What a PsbQ surface asks of an antibody: a worked example

The target is Photosystem II protein PsbQ from Cyanophyceae, possibly a single domain of it.

Target sequence: MLRVPGVVADLTTSLTVEEKVAFRRQSIRVMKEQFELATVAAKAQDYAIARDNFFVPGRRIWFMFGGTIKRQSPTLYEPLQSRLNRINTSLGQSRPQQNALMSDLQEVNRLMQQAVTTSDANL

The binder is an antibody Fv, made of a VH and a VL chain, each numbered sequentially from its own first residue.

Starting VH and VL: VH: QVQLQQSGTELVMPGASVKMSCKASGYTFTDYFMHWVKQRPGQGLEWIGSIYPGQDFISHNEKFKGKATLTVDESSSTAYMQLSSLTSEDSAVYFCSRLPTSRSQRAYWGQGTSVTVSS VL: DIVLTQSPAILSVSPGERVSFSCRASQNIFKILHWYQQRTNESPRLIIKYASKSVSGIPSRFSGSGSGTDFTLSINSVESEDIADYYCQQWLYFALTFGGGTKLELK

Backbone model:
Amino acid sequence: MLRVPGVVADLTTSLTVEEKVAFRRQSIRVMKEQFELATVAAKAQDYAIARDNFFVPGRRIWFMFGGTIKRQSPTLYEPLQSRLNRINTSLGQSRPQQNALMSDLQEVNRLMQQAVTTSDANL
Amino acid sequence: QVQLQQSGTELVMPGASVKMSCKASGYTFTDYFMHWVKQRPGQGLEWIGSIYPGQDFISHNEKFKGKATLTVDESSSTAYMQLSSLTSEDSAVYFCSRLPTSRSQRAYWGQGTSVTVSS
Amino acid sequence: DIVLTQSPAILSVSPGERVSFSCRASQNIFKILHWYQQRTNESPRLIIKYASKSVSGIPSRFSGSGSGTDFTLSINSVESEDIADYYCQQWLYFALTFGGGTKLELK
Repeated sequence: MLRVPGVVADLTTSLTVEEKVAFRRQSIRVMKEQFELATVAAKAQDYAIARDNFFVPGRRIWFMFGGTIKRQSPTLYEPLQSRLNRINTSLGQSRPQQNALMSDLQEVNRLMQQAVTTSDANL
Repeated sequence: QVQLQQSGTELVMPGASVKMSCKASGYTFTDYFMHWVKQRPGQGLEWIGSIYPGQDFISHNEKFKGKATLTVDESSSTAYMQLSSLTSEDSAVYFCSRLPTSRSQRAYWGQGTSVTVSS
Repeated sequence: DIVLTQSPAILSVSPGERVSFSCRASQNIFKILHWYQQRTNESPRLIIKYASKSVSGIPSRFSGSGSGTDFTLSINSVESEDIADYYCQQWLYFALTFGGGTKLELK
């Protein structure tokens, strides 16, 4: 059992339903923005900056809200999880395969636009 | 009773490393983040990083990435922080802390470990 | 990335006066904001949690308010034991930040 999701629930228990919805929506937008910054850095082959912008949303925010995305849109979750795993592996290497990394990042950015839309449409 | 007991005062040479400890008792060590906080004399509180024991999840203040290394020993319920390449800027009191969540009704702070880097 | 800005840096007041401490967040942190008191040579002590919730053992003269980006800690009648530094703290997205602090002094 993942302990980090339990910590997220504990952090938000004091919030109203409206505040929890706002927190989720804000978090998913932050995730999208950070993946876009990682993409810009990776395009410039600045892999140190790309790693810095990728791992925060891919580890911290995804741990908080990946399960919610799975419940609300399973068809969106599976390709996101798959691409995030590939990007995580690629950015862990000293010499990432540039074309594959960029393809994965661009697809994540496309899927994250849908994640924002899905999140905004749900309570 | 929740307690965080930190290791004692360190006098160290520039360029050296120091490793300090924070022993937790009175709660399930693996269920809560442990946070590390720096305070220079006469200055404010500065977050260094956090570790979730039992999982490979560490979050650092970018300023301290490469300076501070956070680890835990689950069997002794002890968190560790190692500071490397010490300079006079690292002379400070270092706290470990378990901070509030909805489940945690109180904050718990260690007594602090004083580190002095000799001039 | 969330910056907490406390103002003013120093508050000088007479005993019995009401005092207010300001903390402003660079983005919405809802009510996930905590206040700490730190007396000279002591560890910080939690005094208000979740912007406005009381903490057991803390005098009732301490109160907190605010939500979103603007937060206030108040002491409705300052006592000499309240001389300390005061910090706000947030922990959204597992990146913890403290405000720069406000020092409370008696005139």

Every structure and every binding effect described here is computed, not measured.

Trial 1 makes one swap, VL K31T, in CDR-L1. In the starting design, the baseline for now, K31 lies against the target's L15 and forms a salt bridge with its E19. The K31T variant binds the target about equally well, probably, so the baseline stays as it is. T31 only grazes L15 and has no charge to offer E19, while VH S102 gains a hydrogen bond to the backbone of the target's T13. The contacts do not settle why losing the salt bridge costs so little.

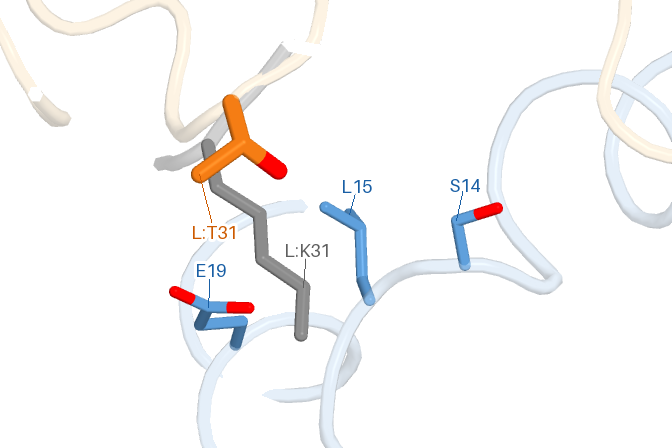
VL K31T beside the target's S14, L15 and E19, with the old side chain in gray, the new one in orange and the target's residues in blue. Only one of the repeated predictions is pictured each time, with dashes for its possible hydrogen bonds; the description keeps to bonds found in a majority of the models.

Trial 2 makes the swap VH T30A, in CDR-H1. T30 has no lasting contact with the target. With T30A introduced, the predicted affinity of the binder for the target holds steady, and the baseline is again unchanged. A30 has no lasting contact either, which probably explains the result. Small changes appear elsewhere: the backbone of VH H60 hydrogen-bonds to the target's R60, and VL F94 moves from the target's V4 to its F63.

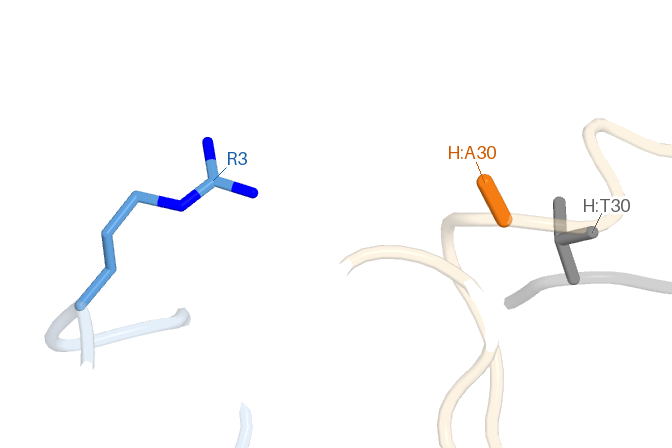
VH T30A, drawn with the target's R3.

Trial 3 combines four swaps: VH Q55K in CDR-H2, VL K31E in CDR-L1, and VL W91F and Y93F in CDR-L3. In the baseline, Q55 lightly brushes the target's first four residues, K31 pairs with E19, and W91 lies on L11. Y93 does the most, resting against the target's F23, S27, I61 and M64 and hydrogen-bonding to Q26 and S27. Versus the running best, this variant is probably a far weaker binder, and the baseline stands. The prediction does not place the variant reliably, so its new contacts cannot be read. One plausible contributor is K31E, which would put a negative charge where the target already has E19, but the four swaps cannot be separated.

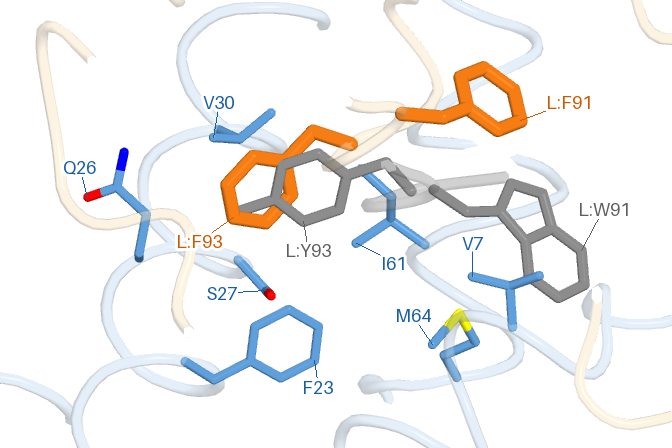
VL Y93F and W91F, drawn with the target's V7, F23, Q26, S27, V30, I61 and M64.

Trial 4 also combines four swaps: VH Q55M in CDR-H2, VL K53N in CDR-L2, and VL Y93W and F94P in CDR-L3. Q55 and K53 touch the target only lightly, K53 at S14. Y93 has the contacts just described. F94 lies against the target's V4, V8, R60 and M64, and its backbone hydrogen-bonds to R60. By prediction, this form of the binder grips the target much less tightly, and it is not carried forward. Its position on the target is again uncertain. F94P gives up an aromatic ring that covers several target residues, which may be part of the loss, though no single swap can be blamed.

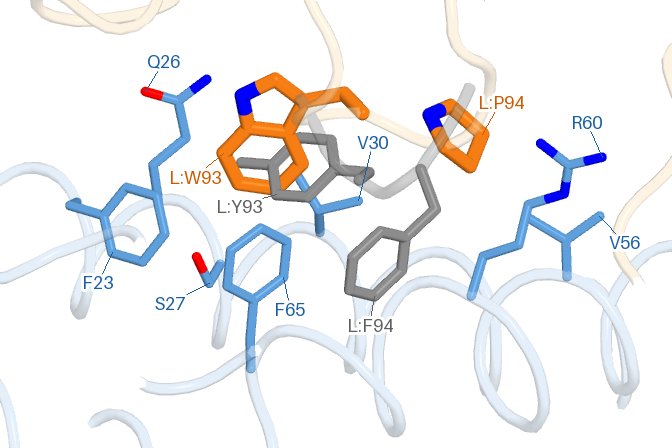
VL Y93W and F94P, drawn with the target's F23, Q26, S27, V30, V56, R60 and F65.

Trial 5 brings together VH Q55K and I58M in CDR-H2, VH S102M in CDR-H3 and VL F30Y in CDR-L1. I58 has no lasting contact, and Q55 has only its light ones. S102 rests on the target's D10 and hydrogen-bonds to that residue's backbone through both its side chain and its own backbone. F30 is buried against the target's A22, F23 and Q26. The variant binds the target worse, probably, and the baseline stays. No dependable arrangement is predicted for the swapped residues. Methionine cannot replace the hydrogen bond made by the serine side chain, which may matter here, but the other three swaps remain possible causes.

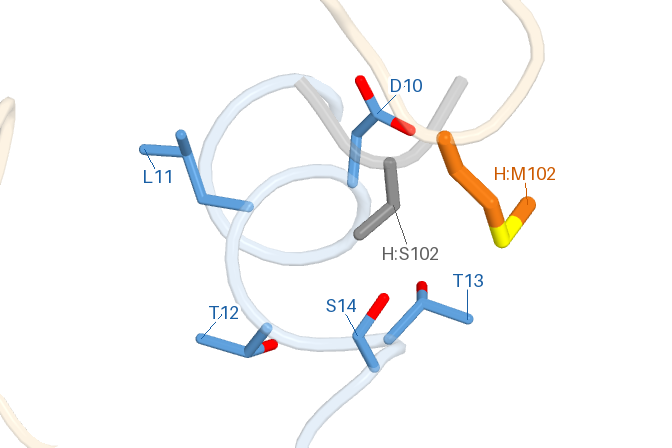
VH S102M, with the variant laid onto the earlier design's pose, near the target's D10, L11, T12, T13 and S14.

Trial 6 makes a single swap, VL L92K, in CDR-L3. L92 rests against the target's F23, one nonpolar side chain on another. With L92K introduced, the predicted affinity of the binder for the target falls, and L92 is kept. The variant's placement is too uncertain to list new contacts. Because this swap is alone, the loss belongs to it, and the likely reason is that a charged lysine suits the greasy surface of F23 poorly.

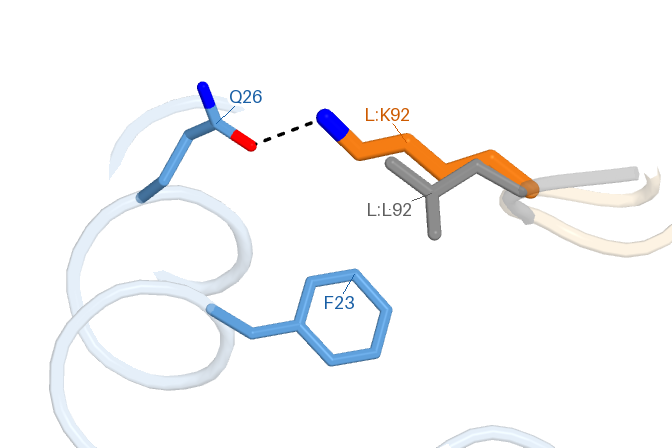
VL L92K, drawn with the target's F23 and Q26.

Trial 7 changes four VH positions: F33D in CDR-H1, Y52I and Q55Y in CDR-H2, and Q105A in CDR-H3. F33 and Y52 both lie on the target's V7, Q55 brushes residues 1 to 4, and Q105 has no lasting contact. Versus the running best, this variant is probably a much stronger binder, and it becomes the new baseline. The binder shifts on the target. D33 touches nothing steadily, I52 only skims P5, Y55 lies against R3, and A105 just reaches D10. On the light chain, I32 now meets the target's F23, Y50 reaches D10, and K49 forms a salt bridge with D10. That new pairing of opposite charges may help, but the gain belongs to the four swaps together.

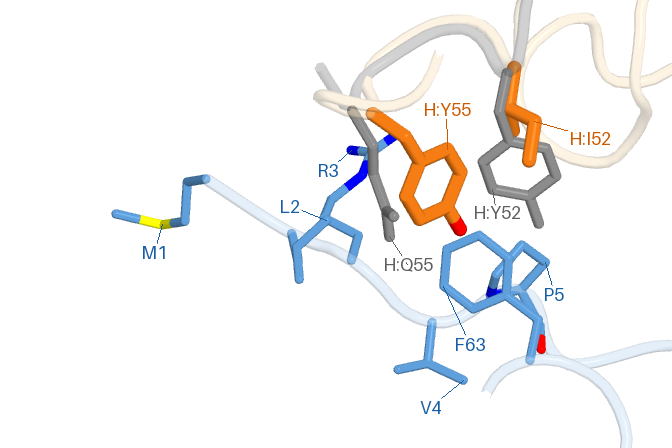
VH Q55Y and Y52I, with the old binder laid onto the new pose, near the target's M1, L2, R3, V4, P5 and F63.

Trial 8 changes four VL positions: F30Y in CDR-L1, Y50G in CDR-L2, and L92S and Y93K in CDR-L3. In the new baseline, F30 covers A22, F23 and Q26, Y50 lies on D10 and L11, and L92 rests on F23. Y93 sits against F23, S27, V30 and I61 and hydrogen-bonds to S27. This form of the binder is predicted to grip the target far less tightly, and the baseline holds. The model does not settle on where the new residues go. Y50G leaves no side chain to cover D10 and L11, a possible part of the loss that cannot be separated from the rest.

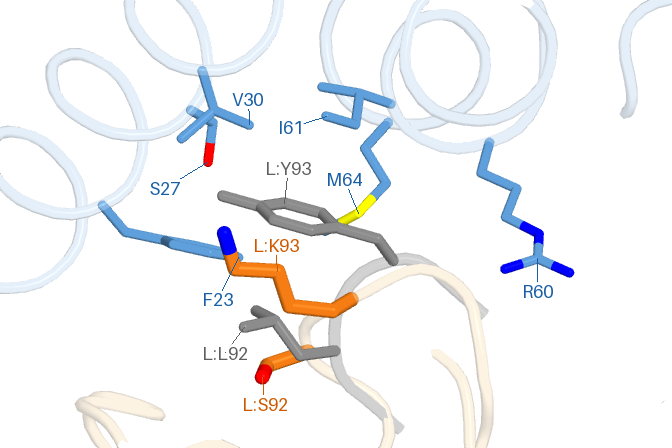
VL Y93K and L92S, with the variant laid onto the earlier design's pose, near the target's F23, S27, V30, R60, I61 and M64.

Trial 9 pairs VH R103N in CDR-H3 with VL Y50H in CDR-L2. R103 makes only slight contact with the target's G6, V7 and F63, while Y50 lies on D10 and L11. The variant binds the target better, probably, and becomes the baseline. The pose shifts again. N103 now rests on V8, and H50 keeps both of Y50's contacts. VH Y55 gains contact with the target's N88, including a hydrogen bond, and the backbone of VL W91 hydrogen-bonds to R60. These added contacts may account for the gain, but the two swaps are not tested apart.

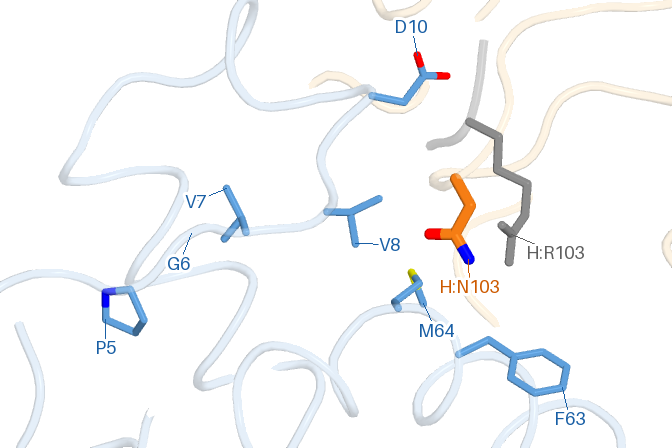
VH R103N, drawn with the target's P5, G6, V7, V8, D10, F63 and M64.

Trial 10 makes one swap, VH I52Y, in CDR-H2. It restores the starting residue at a position where I52 has no lasting contact. With I52Y introduced, the predicted affinity of the binder for the target rises, and the variant becomes the baseline. Y52 now lies against the target's R59, not the V7 it touched at the start, while Y55 loses its hydrogen bond to N88. The gain belongs to this swap, probably because the large aromatic ring covers the arginine where isoleucine did not.

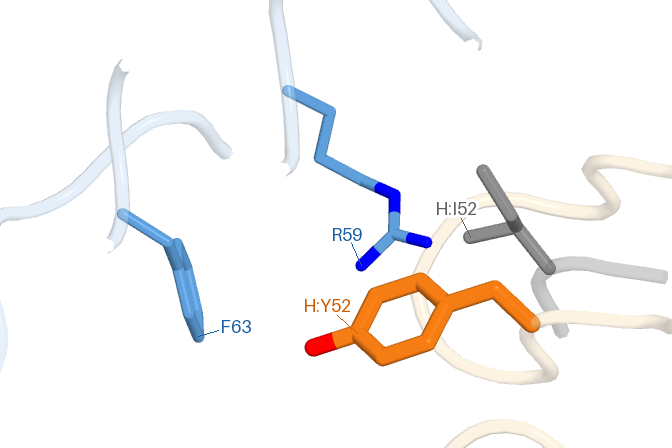
VH I52Y, drawn with the target's R59 and F63.

Trial 11 combines VH G54S in CDR-H2, VH N103R in CDR-H3, VL H50Y in CDR-L2 and VL L92V in CDR-L3. G54 has no lasting contact, and N103 only skims P5 and F63. H50 lies on D10 and L11. L92 rests on F23, and its backbone hydrogen-bonds to R60. Versus the running best, this variant is probably the stronger binder, and it is carried forward. S54 still touches nothing steadily, and Y50 and V92 keep the contacts of the residues they replace. R103 now lies against P5, the backbone of VH S102 bonds to that of the target's V8, and VL Y93 adds a hydrogen bond to the backbone of S27. These extra contacts fit the gain, but no one swap can claim it.

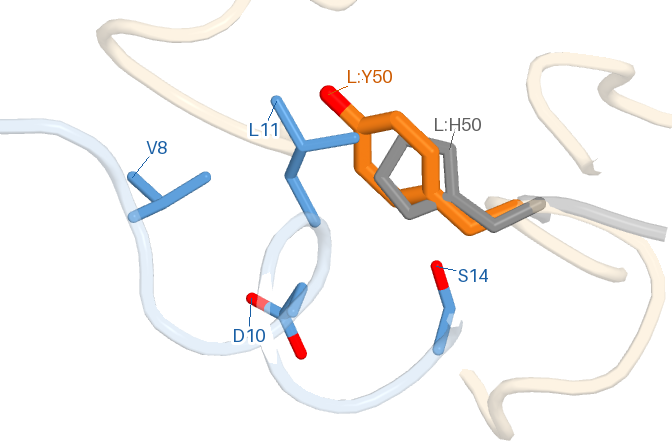
VL H50Y, drawn with the target's V8, D10, L11 and S14.

Trial 12 combines VH S59T in CDR-H2, VH S102V and R103G in CDR-H3, and VL Y50D in CDR-L2. S59 barely meets V56. S102 has its backbone bond to V8 and rests on M64, R103 lies on P5, and Y50 covers D10 and L11. This form of the binder is predicted to grip the target far less tightly, so the baseline stays. The pose shifts. T59 changes little, V102 moves onto L11 and F23, G103 only nears D10, and D50 turns to S14, with a hydrogen bond. VH T101 gains a hydrogen bond to R60, but VL K49 loses its salt bridge with D10. Losing that charge pairing may contribute, whichever swap causes it.

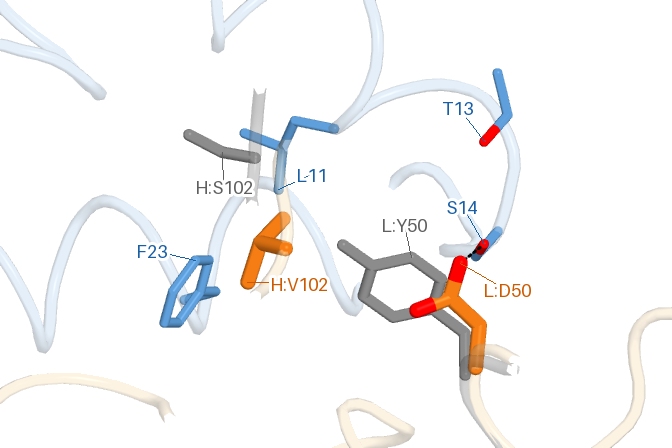
VH S102V and VL Y50D, with the old binder laid onto the new pose, near the target's L11, T13, S14 and F23.

Trial 13 combines VH Y52N in CDR-H2 with VL V92F, Y93L and F94G in CDR-L3. Y52 lies on R59 and F63, and V92 on F23. Y93 rests against F23, S27, V30 and I61 and hydrogen-bonds to Q26 and S27. F94 covers V30, Q34 and P57. The variant binds the target far worse, probably, and is set aside. No trustworthy placement emerges for the new residues. Three of the swaps remove aromatic rings that cover the target, a likely but unproven source of the loss.

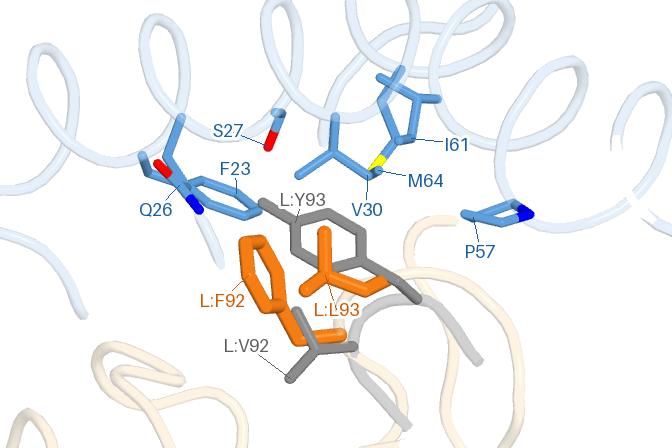
VL Y93L and V92F, drawn with the target's F23, Q26, S27, V30, P57, I61 and M64.

Trial 14 combines VH Y55E in CDR-H2, VL I32L in CDR-L1, and VL W91F and Y93F in CDR-L3. Y55 touches L2 and N88 and hydrogen-bonds to the backbone of M1, while its own backbone bonds to R51. I32 rests on F23. W91 lies on R60 and bonds to it through its backbone, and Y93 is as in the previous trial. With these swaps introduced, the predicted affinity of the binder for the target falls steeply, and the baseline stands. E55 only brushes R3 and F63, L32 covers L11 and F23, and F91 leaves R60 for L11. F93 keeps its place among the same target residues but loses its hydrogen bonds, as expected for a ring without a hydroxyl. That may be one part of the loss.

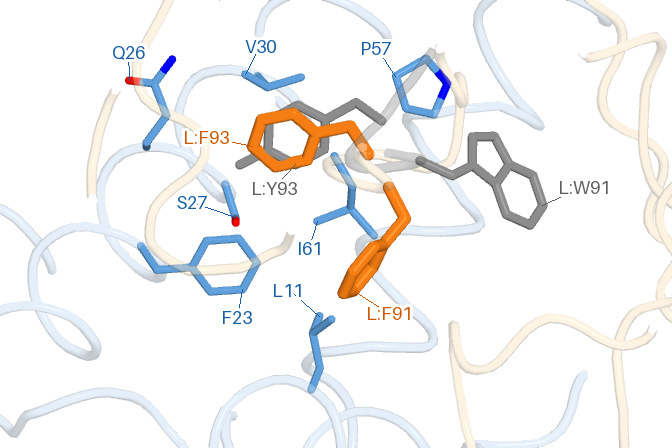
VL Y93F and W91F, drawn with the target's L11, F23, Q26, S27, V30, P57 and I61.

Trial 15 combines VH S102G and R103L in CDR-H3, VL F30W in CDR-L1 and VL Y50H in CDR-L2. S102 bonds to V8 through its backbone and rests on M64, and R103 lies on P5. F30 covers A22, F23 and Q26, and Y50 covers D10 and L11. Versus the running best, this variant is probably a far weaker binder, and the baseline is unchanged. W30 keeps all of F30's contacts, and H50 keeps Y50's and adds a hydrogen bond to the backbone of D10. G102 and L103 make only slight contact, so the loss may lie in CDR-H3, though the contacts do not prove it.

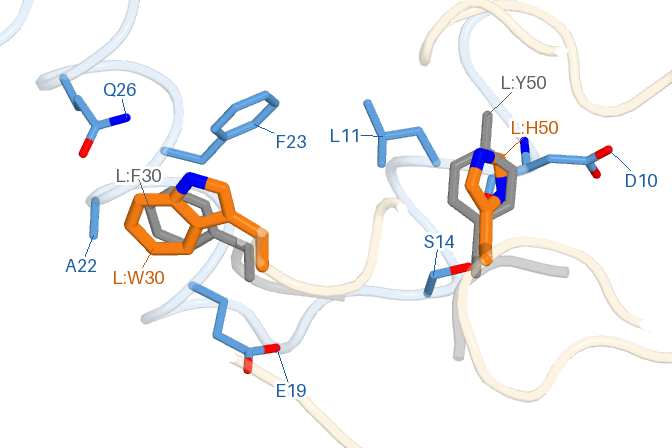
VL F30W and Y50H, drawn with the target's D10, L11, S14, E19, A22, F23 and Q26.

The best design overall is therefore the one from trial 11. Against the start it is predicted to bind far better, and it differs by only five residues: VH F33D, G54S, Q55Y and Q105A, and VL L92V.

Final VH and VL: VH: QVQLQQSGTELVMPGASVKMSCKASGYTFTDYDMHWVKQRPGQGLEWIGSIYPSYDFISHNEKFKGKATLTVDESSSTAYMQLSSLTSEDSAVYFCSRLPTSRSARAYWGQGTSVTVSS VL: DIVLTQSPAILSVSPGERVSFSCRASQNIFKILHWYQQRTNESPRLIIKYASKSVSGIPSRFSGSGSGTDFTLSINSVESEDIADYYCQQWVYFALTFGGGTKLELK

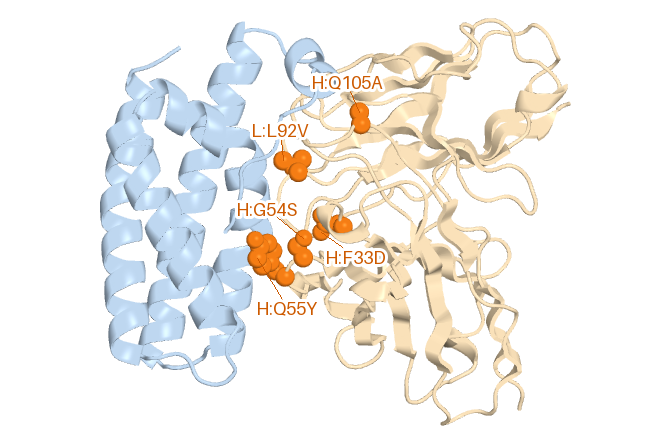
The whole final complex, with the target in pale blue, the binder in pale orange and the side chains that differ from the start as orange spheres.

What this target wants, as far as the predictions go, is a nonpolar and aromatic light chain surface with well-placed polar groups. VL Y93 is central, joining ring contacts around F23 and I61 to hydrogen bonds with Q26 and S27. Phenylalanine, tryptophan, lysine and leucine there all appear in much weaker variants, though always alongside other swaps. VL 92 favors a modest nonpolar side chain against F23: leucine and valine both serve, and lysine alone is harmful. Aromatic residues at VL 30, 91 and 94 also belong to the favored interface, but their replacements are never tested alone. At VL 50, tyrosine and histidine both occur in improved designs, while glycine and aspartate appear only in losing groups.

On the heavy chain, Y52 has the clearest support, since it beats isoleucine in a single swap by covering R59. Y55 arrives with a large gain and reaches the target's first residues and N88, while lysine, methionine and glutamate at that position appear only in losing groups. S102 is best left alone, because methionine, valine and glycine all accompany losses. At VH 103, arginine and asparagine both fit improved designs.

Charge should answer charge. In the final design VH D33 pairs with the target's R59, and VL K49 with its D10. Not every such pair is essential, though: VL K31 can become threonine at no predicted cost despite its bond to E19. VH 30, which touches nothing, looks free to vary. The predictions favor avoiding a charge against F23, and being wary of trading away the rings and hydrogen bonds of CDR-L3.